F115 is the first residue to notice on this target's surface: a broad aromatic ring on a β-strand, with polar T113 and charged R117 two positions to either side. Nearby strands add greasy L16, acidic E18 and E20, and a run from Q50 to F54 that mixes polar and oily side chains. A binder here has to satisfy grease, charge and hydrogen-bonding groups within a small area.

The target is an S-Ena type endospore appendage protein from Cohnella, and the sequence shown may be one domain of it. The binder is a 72-residue minibinder. Everything said here about structure or binding is computed, not measured in a laboratory.

Each trial edits the parent, meaning the best design so far. An edited design becomes the new parent only if it is predicted to bind better; otherwise the parent stays.

Target sequence: MDPGTRSPPVENASQLTEKECCGNFLIQENQTSPQLLWTMSPGLQAELTQVSLFNDTSSSGSIQMTIAGDRSSFVMQIEPGTTGTYTDRNIGSIHVALTGSKPGVAEGKYIVTAFFRLGERKSG

Starting binder, the first parent: MSEKEYKKYKSKIEELLKQTEDEEIKQVLRFLQKRLERIRTKDDIESHIRLEAIKTALKVLREKMEEIKAAN

The two are predicted to dock like this:
């Protein structure tokens, strides 16, 4: 230990940083499988992740949003003109599809916000 | 967003900040405050989406705070 001056202390491990991703989506009539909207960057794990998806009023029907997490997936339906939201710890990917048997189109917007734990720096 | 909505969610965030001692929850609540301020004067579709995200996040954080209380 240098006299009179300490090495920089390690900071509190509880600090978080926020990242946000936004995008548009379009589901076309000829699409027969779910569309991947977003995926977590390789090697990253969030402490808290929020997903918001707006299904535009012009869409033909409800959107089934499938959210894949670490151990399980969550499925929700989002009606035209409404916003669906979901919060979990870590989310790996998000897929969307039109529900029902009829051909149609859908469009809208989504926002994914993730909170990551910063690298650890401790005092002492 | 309207001033009524703004005041409503500003108050909800401030209330939760007073009720928790968990630093990670506080950090998220402070991020939500900043987000609410950024959309205060906007009325486009993206700001409405962000407001819905704030509403859901507050609901989840409140539930998480109750779980912590029950564990003590």
């Amino acid at each position: 230990m240098d006299p009179g001056t300490r090495s920089p202390p390690v900071e509190n491990a509880s600090q978080l940083t926020e990242k946000e991703c936004c995008g548009n989506f379009l589901i076309q009539e000829n699409q027969t499988s779910p569309q991947l909207l977003w995926t977590m960057s390789p090697g990253l794990q969030a402490e808290l992740t929020q997903v918001s998806l707006f299904n535009d009023t012009s869409s033909s029907g409800s959107i089934q949003m499938t959210i894949a997490g670490d151990r399980s997936s969550f499925v929700m339906q989002i009606e035209p003109g409404t916003t669906g939201t979901y919060t979990d710890r870590n989310i790996g990917s998000i897929h969307v599809a039109l529900t029902g048997s009829k051909p149609g189109v859908a469009e809208g917007k989504y926002i994914v916000t993730a909170f990551f734990r910063l690298g650890e720096r401790k005092s002492g | 967003m309207s001033e009524k909505e703004y005041k409503k969610y500003k108050s909800k965030i401030e209330e939760l900040l007073k009720q928790t001692e968990d630093e990670e929850i506080k950090q998220v609540l402070r991020f939500l405050q900043k987000r609410l301020e950024r959309i205060r004067t906007k009325d486009d579709i993206e700001s409405h989406i962000r407001l819905e995200a704030i509403k859901t996040a507050l609901k989840v954080l409140r539930e998480k705070m109750e779980e912590i209380k029950a564990a003590n």

## Trial 1: Q27->E/I49->V

Q27 sits on the binder's helix 2 and I49 on its helix 3. The first edit swaps a neutral amide for an acid; the second trims a branched, oily side chain by one carbon. Together they are predicted to be damaging, so the parent stays. Neither the parent nor the variant has a reliably modelled arrangement on the target, so there are no contacts to compare. The result can be noted but not explained.

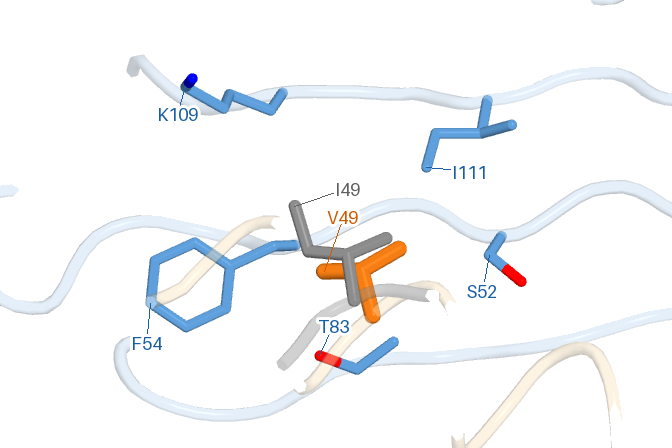
Close-up of I49->V, with the old side chain in gray, the new one in orange, and target residues S52, F54, T83, K109 and I111 in blue. Each close-up shows one of several predicted models, with close polar atoms joined by dashes; the text goes by what most predictions agree on, which may be fewer bonds.

## Trial 2: I49->M/K64->M

Both edits are on helix 3, and both install methionine: one replaces branched isoleucine, the other charged lysine. Predicted affinity rises by a large margin, and this design becomes the parent. A dependable interface now appears. M49 lies against the target's S52, L53, F54, T83, K109, Y110 and I111, and its backbone hydrogen-bonds to S52. M64 makes only slight contact with target L48 and R89. Methionine's long, flexible, oily side chain plausibly suits the mixed surface around position 49, but the two edits arrive together, so the gain cannot be assigned to either.

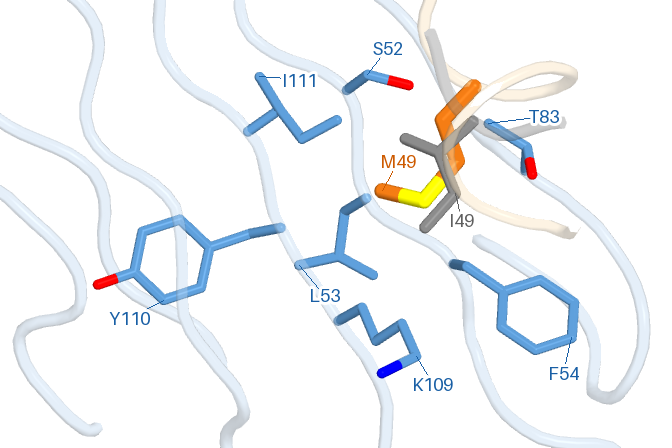
Close-up of I49->M with target residues S52, L53, F54, T83, K109, Y110 and I111.

## Trial 3: F31->M/V60->I

On helix 2, F31 gives up its aromatic ring for methionine; on helix 3, V60 grows by one carbon. The pair is predicted to be severely damaging, and the parent is kept. F31 had rested on the target's E18 and F115. M31 keeps both and adds L16 and T17, so contact alone does not account for the fall. V60 had touched L48 and T87, and I60 keeps only T87. That lost oily contact with L48 may contribute, though the trial does not separate the edits.

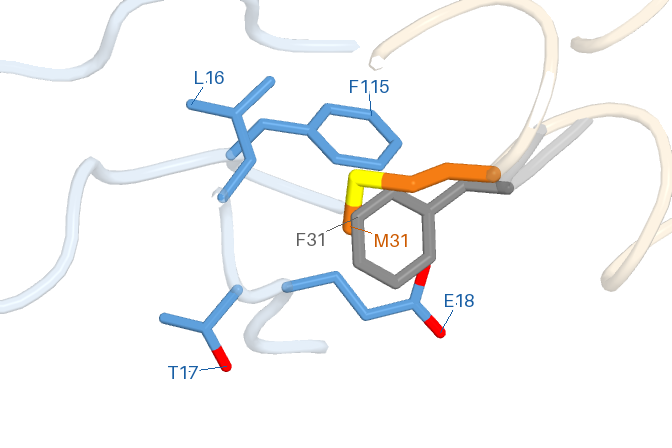
Close-up of F31->M with target residues L16, T17, E18 and F115.

## Trial 4: M49->F/A57->T

Here M49 becomes a rigid aromatic, and A57, further along helix 3, becomes a small polar threonine. Predicted affinity falls sharply, so the parent is unchanged. F49 still covers the target's F54, T83, K109 and I111, but loses S52, L53 and Y110, along with the backbone hydrogen bond to S52. T57 gains a hydrogen bond and packing at both Q50 and T87, where A57 had made only light contact. Those gains evidently do not rescue the design. A stiff ring may fit this surface less well than flexible methionine.

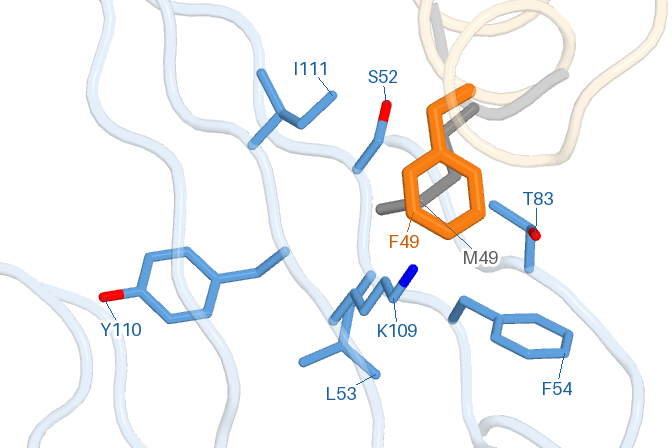
Close-up of M49->F with target residues S52, L53, F54, T83, K109, Y110 and I111.

## Trial 5: M49->A/R50->K

M49 is cut back to a single methyl group, while its neighbor R50 becomes lysine, which keeps the positive charge. The outcome is a large predicted loss, and the parent carries on. In the parent, M49 covers the patch from S52 to I111, and R50 forms a salt bridge with target E20 while resting on I111. The variant has no trustworthy modelled arrangement, so its new contacts cannot be read. Losing most of the oily bulk at 49 is a reasonable suspect, but R50->K changes at the same time.

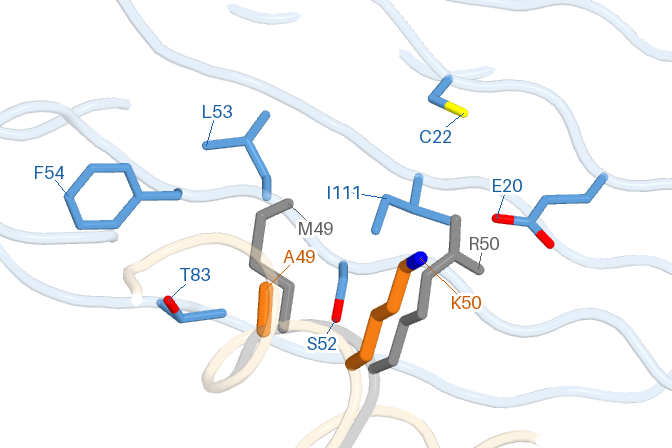
Close-up of M49->A/R50->K with target residues E20, C22, S52, L53, F54, T83 and I111.

## Trial 6: A53->G/A57->S

Two alanines on helix 3 change: A53 loses its methyl group, and A57 gains a hydroxyl. This pair is predicted to be advantageous, and it becomes the parent. A53's backbone had hydrogen-bonded to target Q50; G53 only grazes Q50, S52, T85 and T87. S57, by contrast, gains a hydrogen bond to Q50 and packs against it. Elsewhere, R35 gains a hydrogen bond to T113, while Q27 loses its packing on Q15 and L16. A small hydroxyl facing a polar glutamine is sensible chemistry, though the share owed to each edit is unknown.

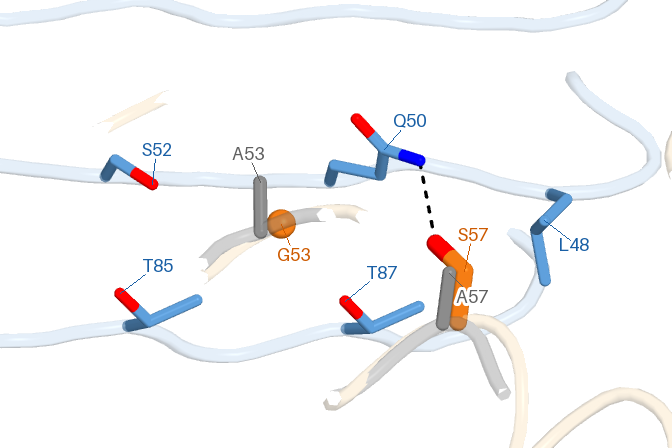
Close-up of A53->G/A57->S with target residues L48, Q50, S52, T85 and T87.

## Trial 7: F31->M/R35->Y

Both edits are on helix 2: F31 becomes methionine again, and R35 trades its positive charge for a tyrosine. Predicted affinity falls, and the parent holds. M31 again touches the target's L16, T17, E18 and F115. R35 had formed salt bridges with E18 and E20 and hydrogen bonds with Q50 and T113; Y35 keeps hydrogen bonds to E20 and T113 only. Tyrosine cannot replace the lost charge pairing with the two acids, which may matter here, but the methionine swap is an equally open explanation.

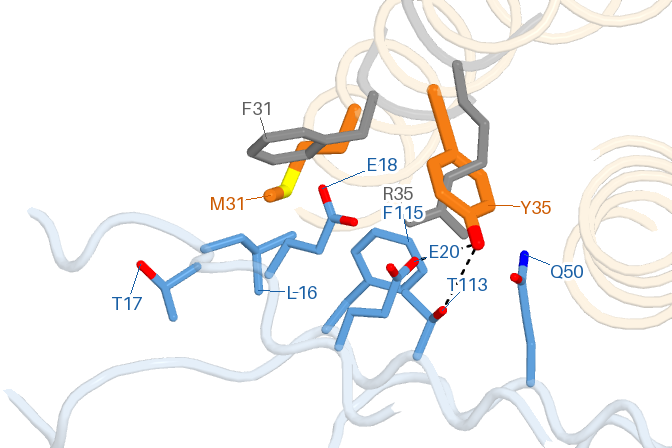
Close-up of F31->M/R35->Y with target residues L16, T17, E18, E20, Q50, T113 and F115.

## Trial 8: E24->T/V28->I

One turn apart on helix 2, E24 loses its acid for a small hydroxyl side chain, and V28 gains a carbon. Predicted affinity rises, and the parent is replaced by this design. E24 had a salt bridge with target R117, but also sat near the like-charged E47. T24 keeps a hydrogen bond to R117 and now packs against E47. I28 reaches L16 and L48 as well as F115, the only one of the three V28 had touched. Relief of acid-acid repulsion and added oily contact both fit the gain; the trial cannot weigh them.

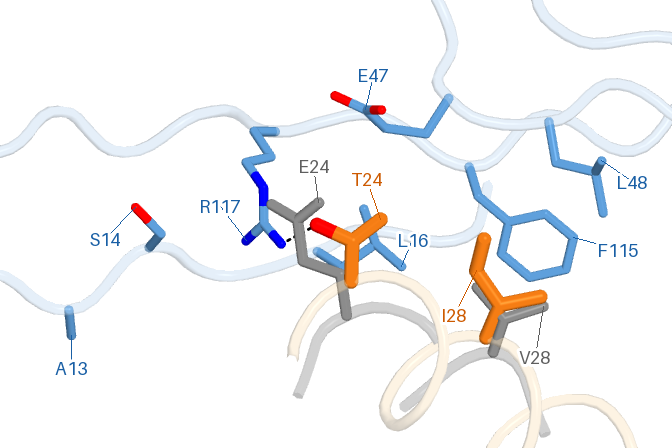
Close-up of E24->T/V28->I with target residues A13, S14, L16, E47, L48, F115 and R117.

## Trial 9: T24->I/I28->L

The same two helix 2 positions change again: T24 becomes fully oily, and I28 is exchanged for its isomer leucine. The pair is predicted to be tolerated, with affinity about level, so the parent remains. I24 gives up the hydrogen bond to the target's R117 but packs on L16, E47 and R117. L28 touches the same L16, L48 and F115 as before. Isoleucine and leucine are equal in size, which fits the lack of change at 28.

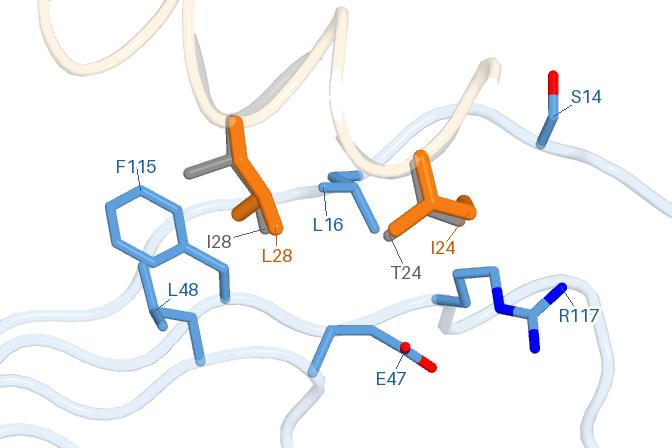
Close-up of T24->I/I28->L with target residues S14, L16, E47, L48, F115 and R117.

## Trial 10: M49->I/L61->A

On helix 3, M49 returns to the starting isoleucine, and L61, nearer the helix's end, shrinks to alanine. The predicted loss is large, and the parent stays in place. I49 still meets the target's S52, F54, K109 and I111, but drops L53, Y110 and the backbone hydrogen bond to S52. A61 no longer holds the contact L61 made with L48. Both edits remove oily contact, a likely source of the loss, but they are not separated.

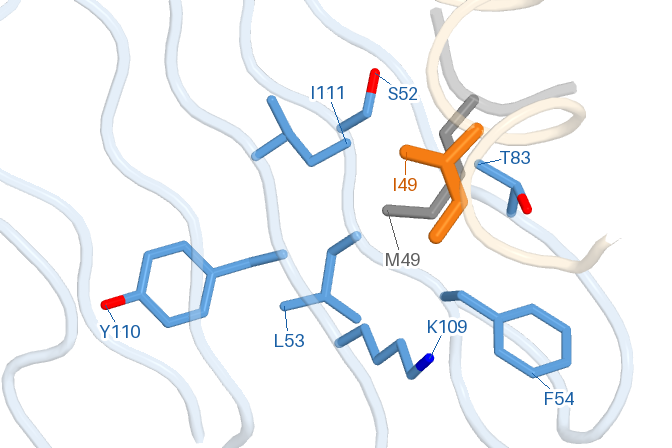
Close-up of M49->I with target residues S52, L53, F54, T83, K109, Y110 and I111.

## Trial 11: I54->N/M64->E

I54 and M64, both on helix 3, give up oily side chains, one for a polar amide and the other for an acid. Together they are predicted to be highly damaging, and the parent is retained. I54 had only brushed target Q50, while M64 packed on R89. An acid near that arginine might look attractive on charge alone, yet the variant has no reliable modelled arrangement. The contacts therefore do not explain the drop.

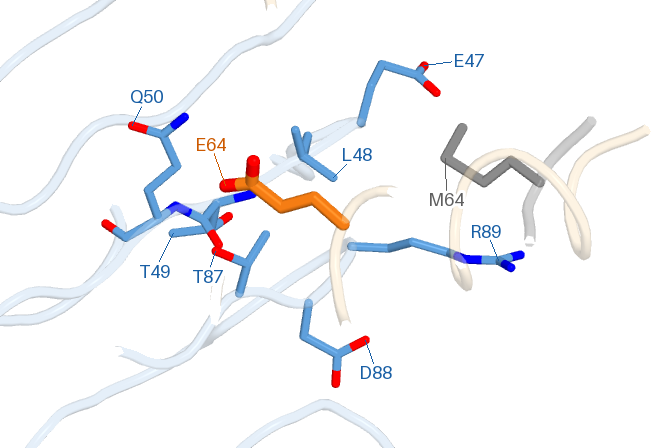
Close-up of M64->E, the variant laid onto the earlier design's pose, with target residues E47, L48, T49, Q50, T87, D88 and R89.

## Trial 12: R35->A/H48->D

R35 on helix 2 is stripped to a methyl group, and H48 on helix 3 becomes an acid. Predicted affinity is essentially unchanged, so the parent is not replaced. That is surprising from the contacts: R35's salt bridges to target E18 and E20, and its hydrogen bonds to Q50 and T113, all vanish. H48 had only lightly touched T83, and D48 holds no steady contact. Perhaps burying a charged arginine costs about as much as its pairings return.

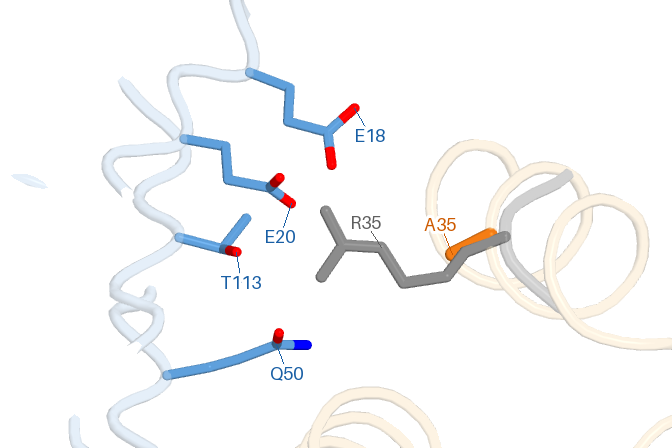
Close-up of R35->A with target residues E18, E20, Q50 and T113.

## Trial 13: L32->K/L61->F

L32 on helix 2 becomes a long, charged lysine, and L61 on helix 3 becomes an aromatic. The combination is predicted to be damaging, and the parent is kept. K32 actually gains, hydrogen-bonding to target Q50 and packing on F115, where L32 made only slight contact. F61 stays on L48, as L61 did. Meanwhile R35 loses its contacts with Q50 and T113. The new lysine may compete with R35 for that polar patch.

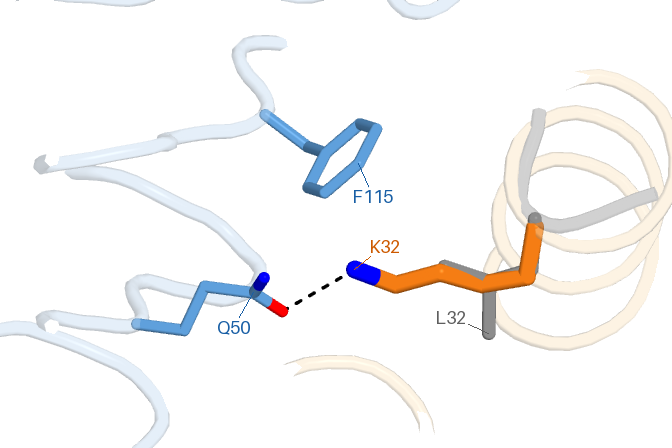
Close-up of L32->K with target residues Q50 and F115.

## Trial 14: Q27->W/E52->N

Q27 on helix 2 becomes a large tryptophan, and E52 on helix 3 loses its charge. The pair is predicted to be tolerated, without real gain, so the parent continues. Q27 had packed on target L16 and hydrogen-bonded to its backbone. W27 spreads over L16, T17, E18 and F115, but I28 and F31 both lose L16. N52 keeps T85 and adds a hydrogen bond to T83. The tryptophan seems to take over oily surface its neighbors already used.

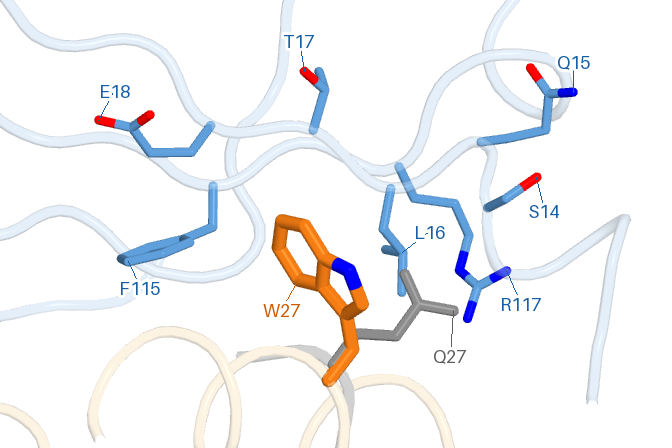
Close-up of Q27->W with target residues S14, Q15, L16, T17, E18, F115 and R117.

## Trial 15: M49->A/V60->I

M49 is again cut to alanine, this time alongside V60->I, both on helix 3. Predicted affinity drops steeply, and the parent stands. A49 merely grazes the target's S52, T83 and T85, where M49 had covered S52, L53, F54, K109, Y110 and I111. I60 keeps V60's contacts with L48 and T87. The contacts therefore point toward the missing bulk at 49, without proving that V60->I is harmless.

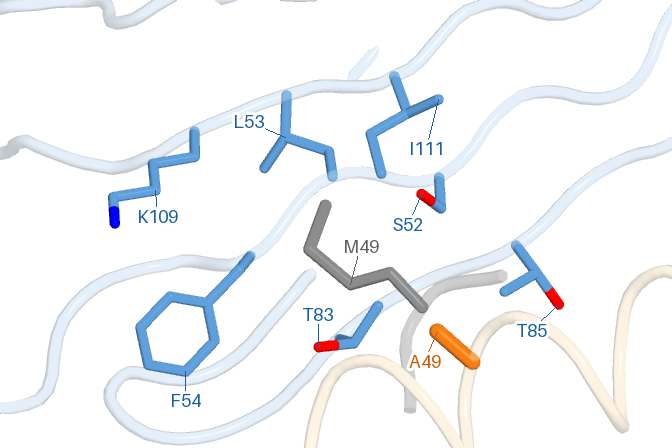
Close-up of M49->A with target residues S52, L53, F54, T83, T85, K109 and I111.

## Trial 16: R35->M/I54->T

R35 on helix 2 becomes oily and uncharged, and I54 on helix 3 becomes polar. Predicted affinity hardly moves, and the parent is unchanged. M35 has no steady target contact, so the pairings with E18 and E20 are gone again. T54 touches Q50 as lightly as I54 did. F31 shifts, losing L16 and gaining T113, which may offset part of what arginine gave up.

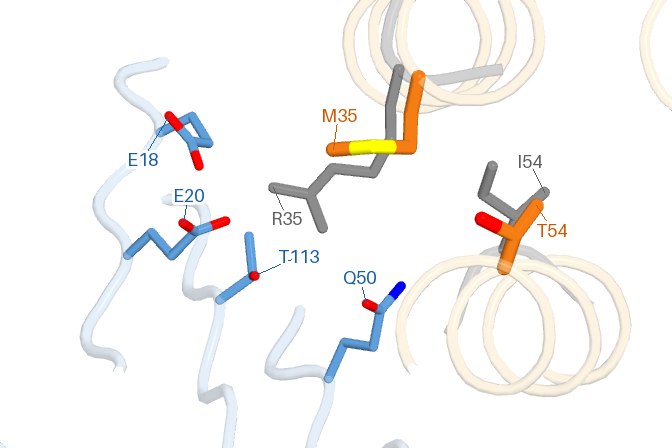
Close-up of R35->M/I54->T with target residues E18, E20, Q50 and T113.

## Trial 17: G53->H/S57->Y

Two of the smallest side chains on helix 3 become large aromatic ones. The result is predicted to be severely damaging, and the parent remains. Yet the new residues touch plenty: H53 meets the target's Q50, V51, S52, I111 and T113, and Y57 meets L48, Q50, T87, T113 and F115, both with hydrogen bonds. R35 loses its hydrogen bonds to Q50 and T113, and T24 leaves E47. Added bulk may disturb a close helix-to-strand fit, so more contact need not mean better predicted binding.

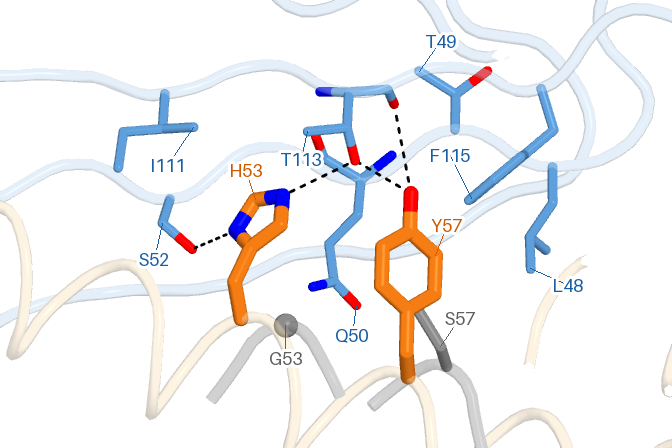
Close-up of G53->H/S57->Y with target residues L48, T49, Q50, S52, I111, T113 and F115.

## Trial 18: F31->R/E46->D

F31 on helix 2 swaps its ring for a positive charge, and E46 on helix 3 becomes a shorter acid. Both are predicted to be tolerated together, with affinity about the same, so the parent is not displaced. F31 had packed on target L16, E18 and F115. R31 still packs on F115, hydrogen-bonds to L16's backbone and forms a salt bridge with E18. D46 trades packing on K109 and I111 for a salt bridge with K109. New charge pairing plausibly makes up for the lost oily contact.

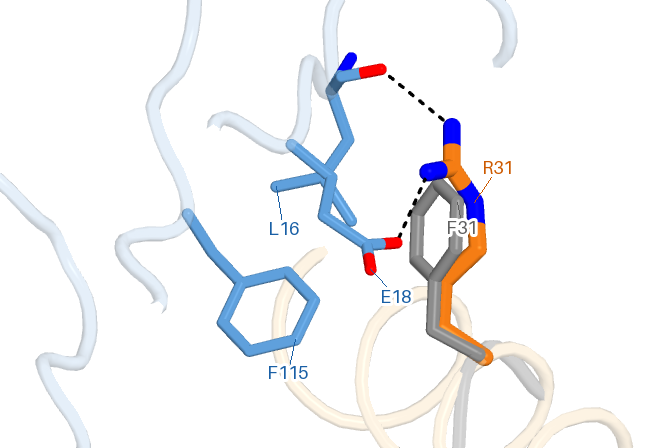
Close-up of F31->R with target residues L16, E18 and F115.

## The final design

The best design overall is the parent set in trial 8. It carries E24->T, V28->I, I49->M, A53->G, A57->S and K64->M, and its predicted affinity is far above the start's.

Final binder: MSEKEYKKYKSKIEELLKQTEDETIKQILRFLQKRLERIRTKDDIESHMRLEGIKTSLKVLREMMEEIKAAN

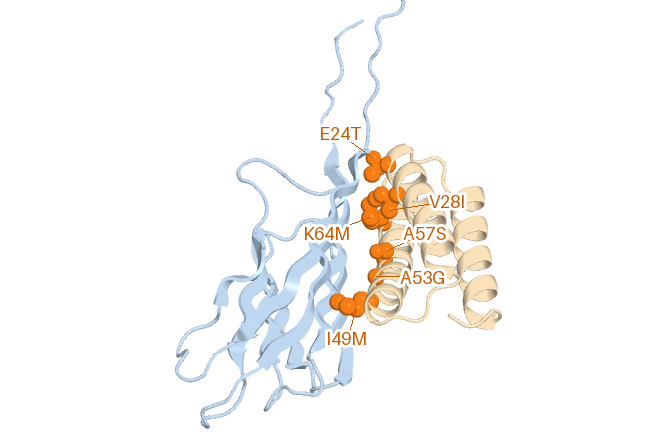
The whole final complex, with the target in pale blue, the binder in pale orange, and the side chains that differ from the start as orange spheres.

## What this target wants from a binder

The predictions most consistently favor a long, flexible, oily side chain at binder position 49, over the target's S52 to F54 and K109 to I111. Methionine fills that role; phenylalanine, alanine and isoleucine all coincide with large predicted losses, though always beside a second edit. Next to it, R50 pairs with E20, but its own value was never isolated.

Positions 53 and 57 face Q50 and appear to want small residues. Glycine with serine is favored, while histidine with tyrosine is not. Further along, V60 and L61 rest on L48. Medium-sized oily residues look sensible there, since every change tried at either position accompanied a loss. Near R89, M64 is worth keeping, though the evidence is thin.

On helix 2, position 28 suits isoleucine or leucine against L16, L48 and F115. Position 24 accepts threonine or isoleucine, and an acid there sits uncomfortably near E47. Position 31 can hold phenylalanine or arginine, while methionine appeared only in losing pairs. R35 makes attractive charge pairs with E18 and E20, yet alanine and methionine were tolerated there, so those pairs look dispensable.

Above all, avoid shrinking or stiffening position 49, crowding 53 and 57, and judging a design by how much it touches.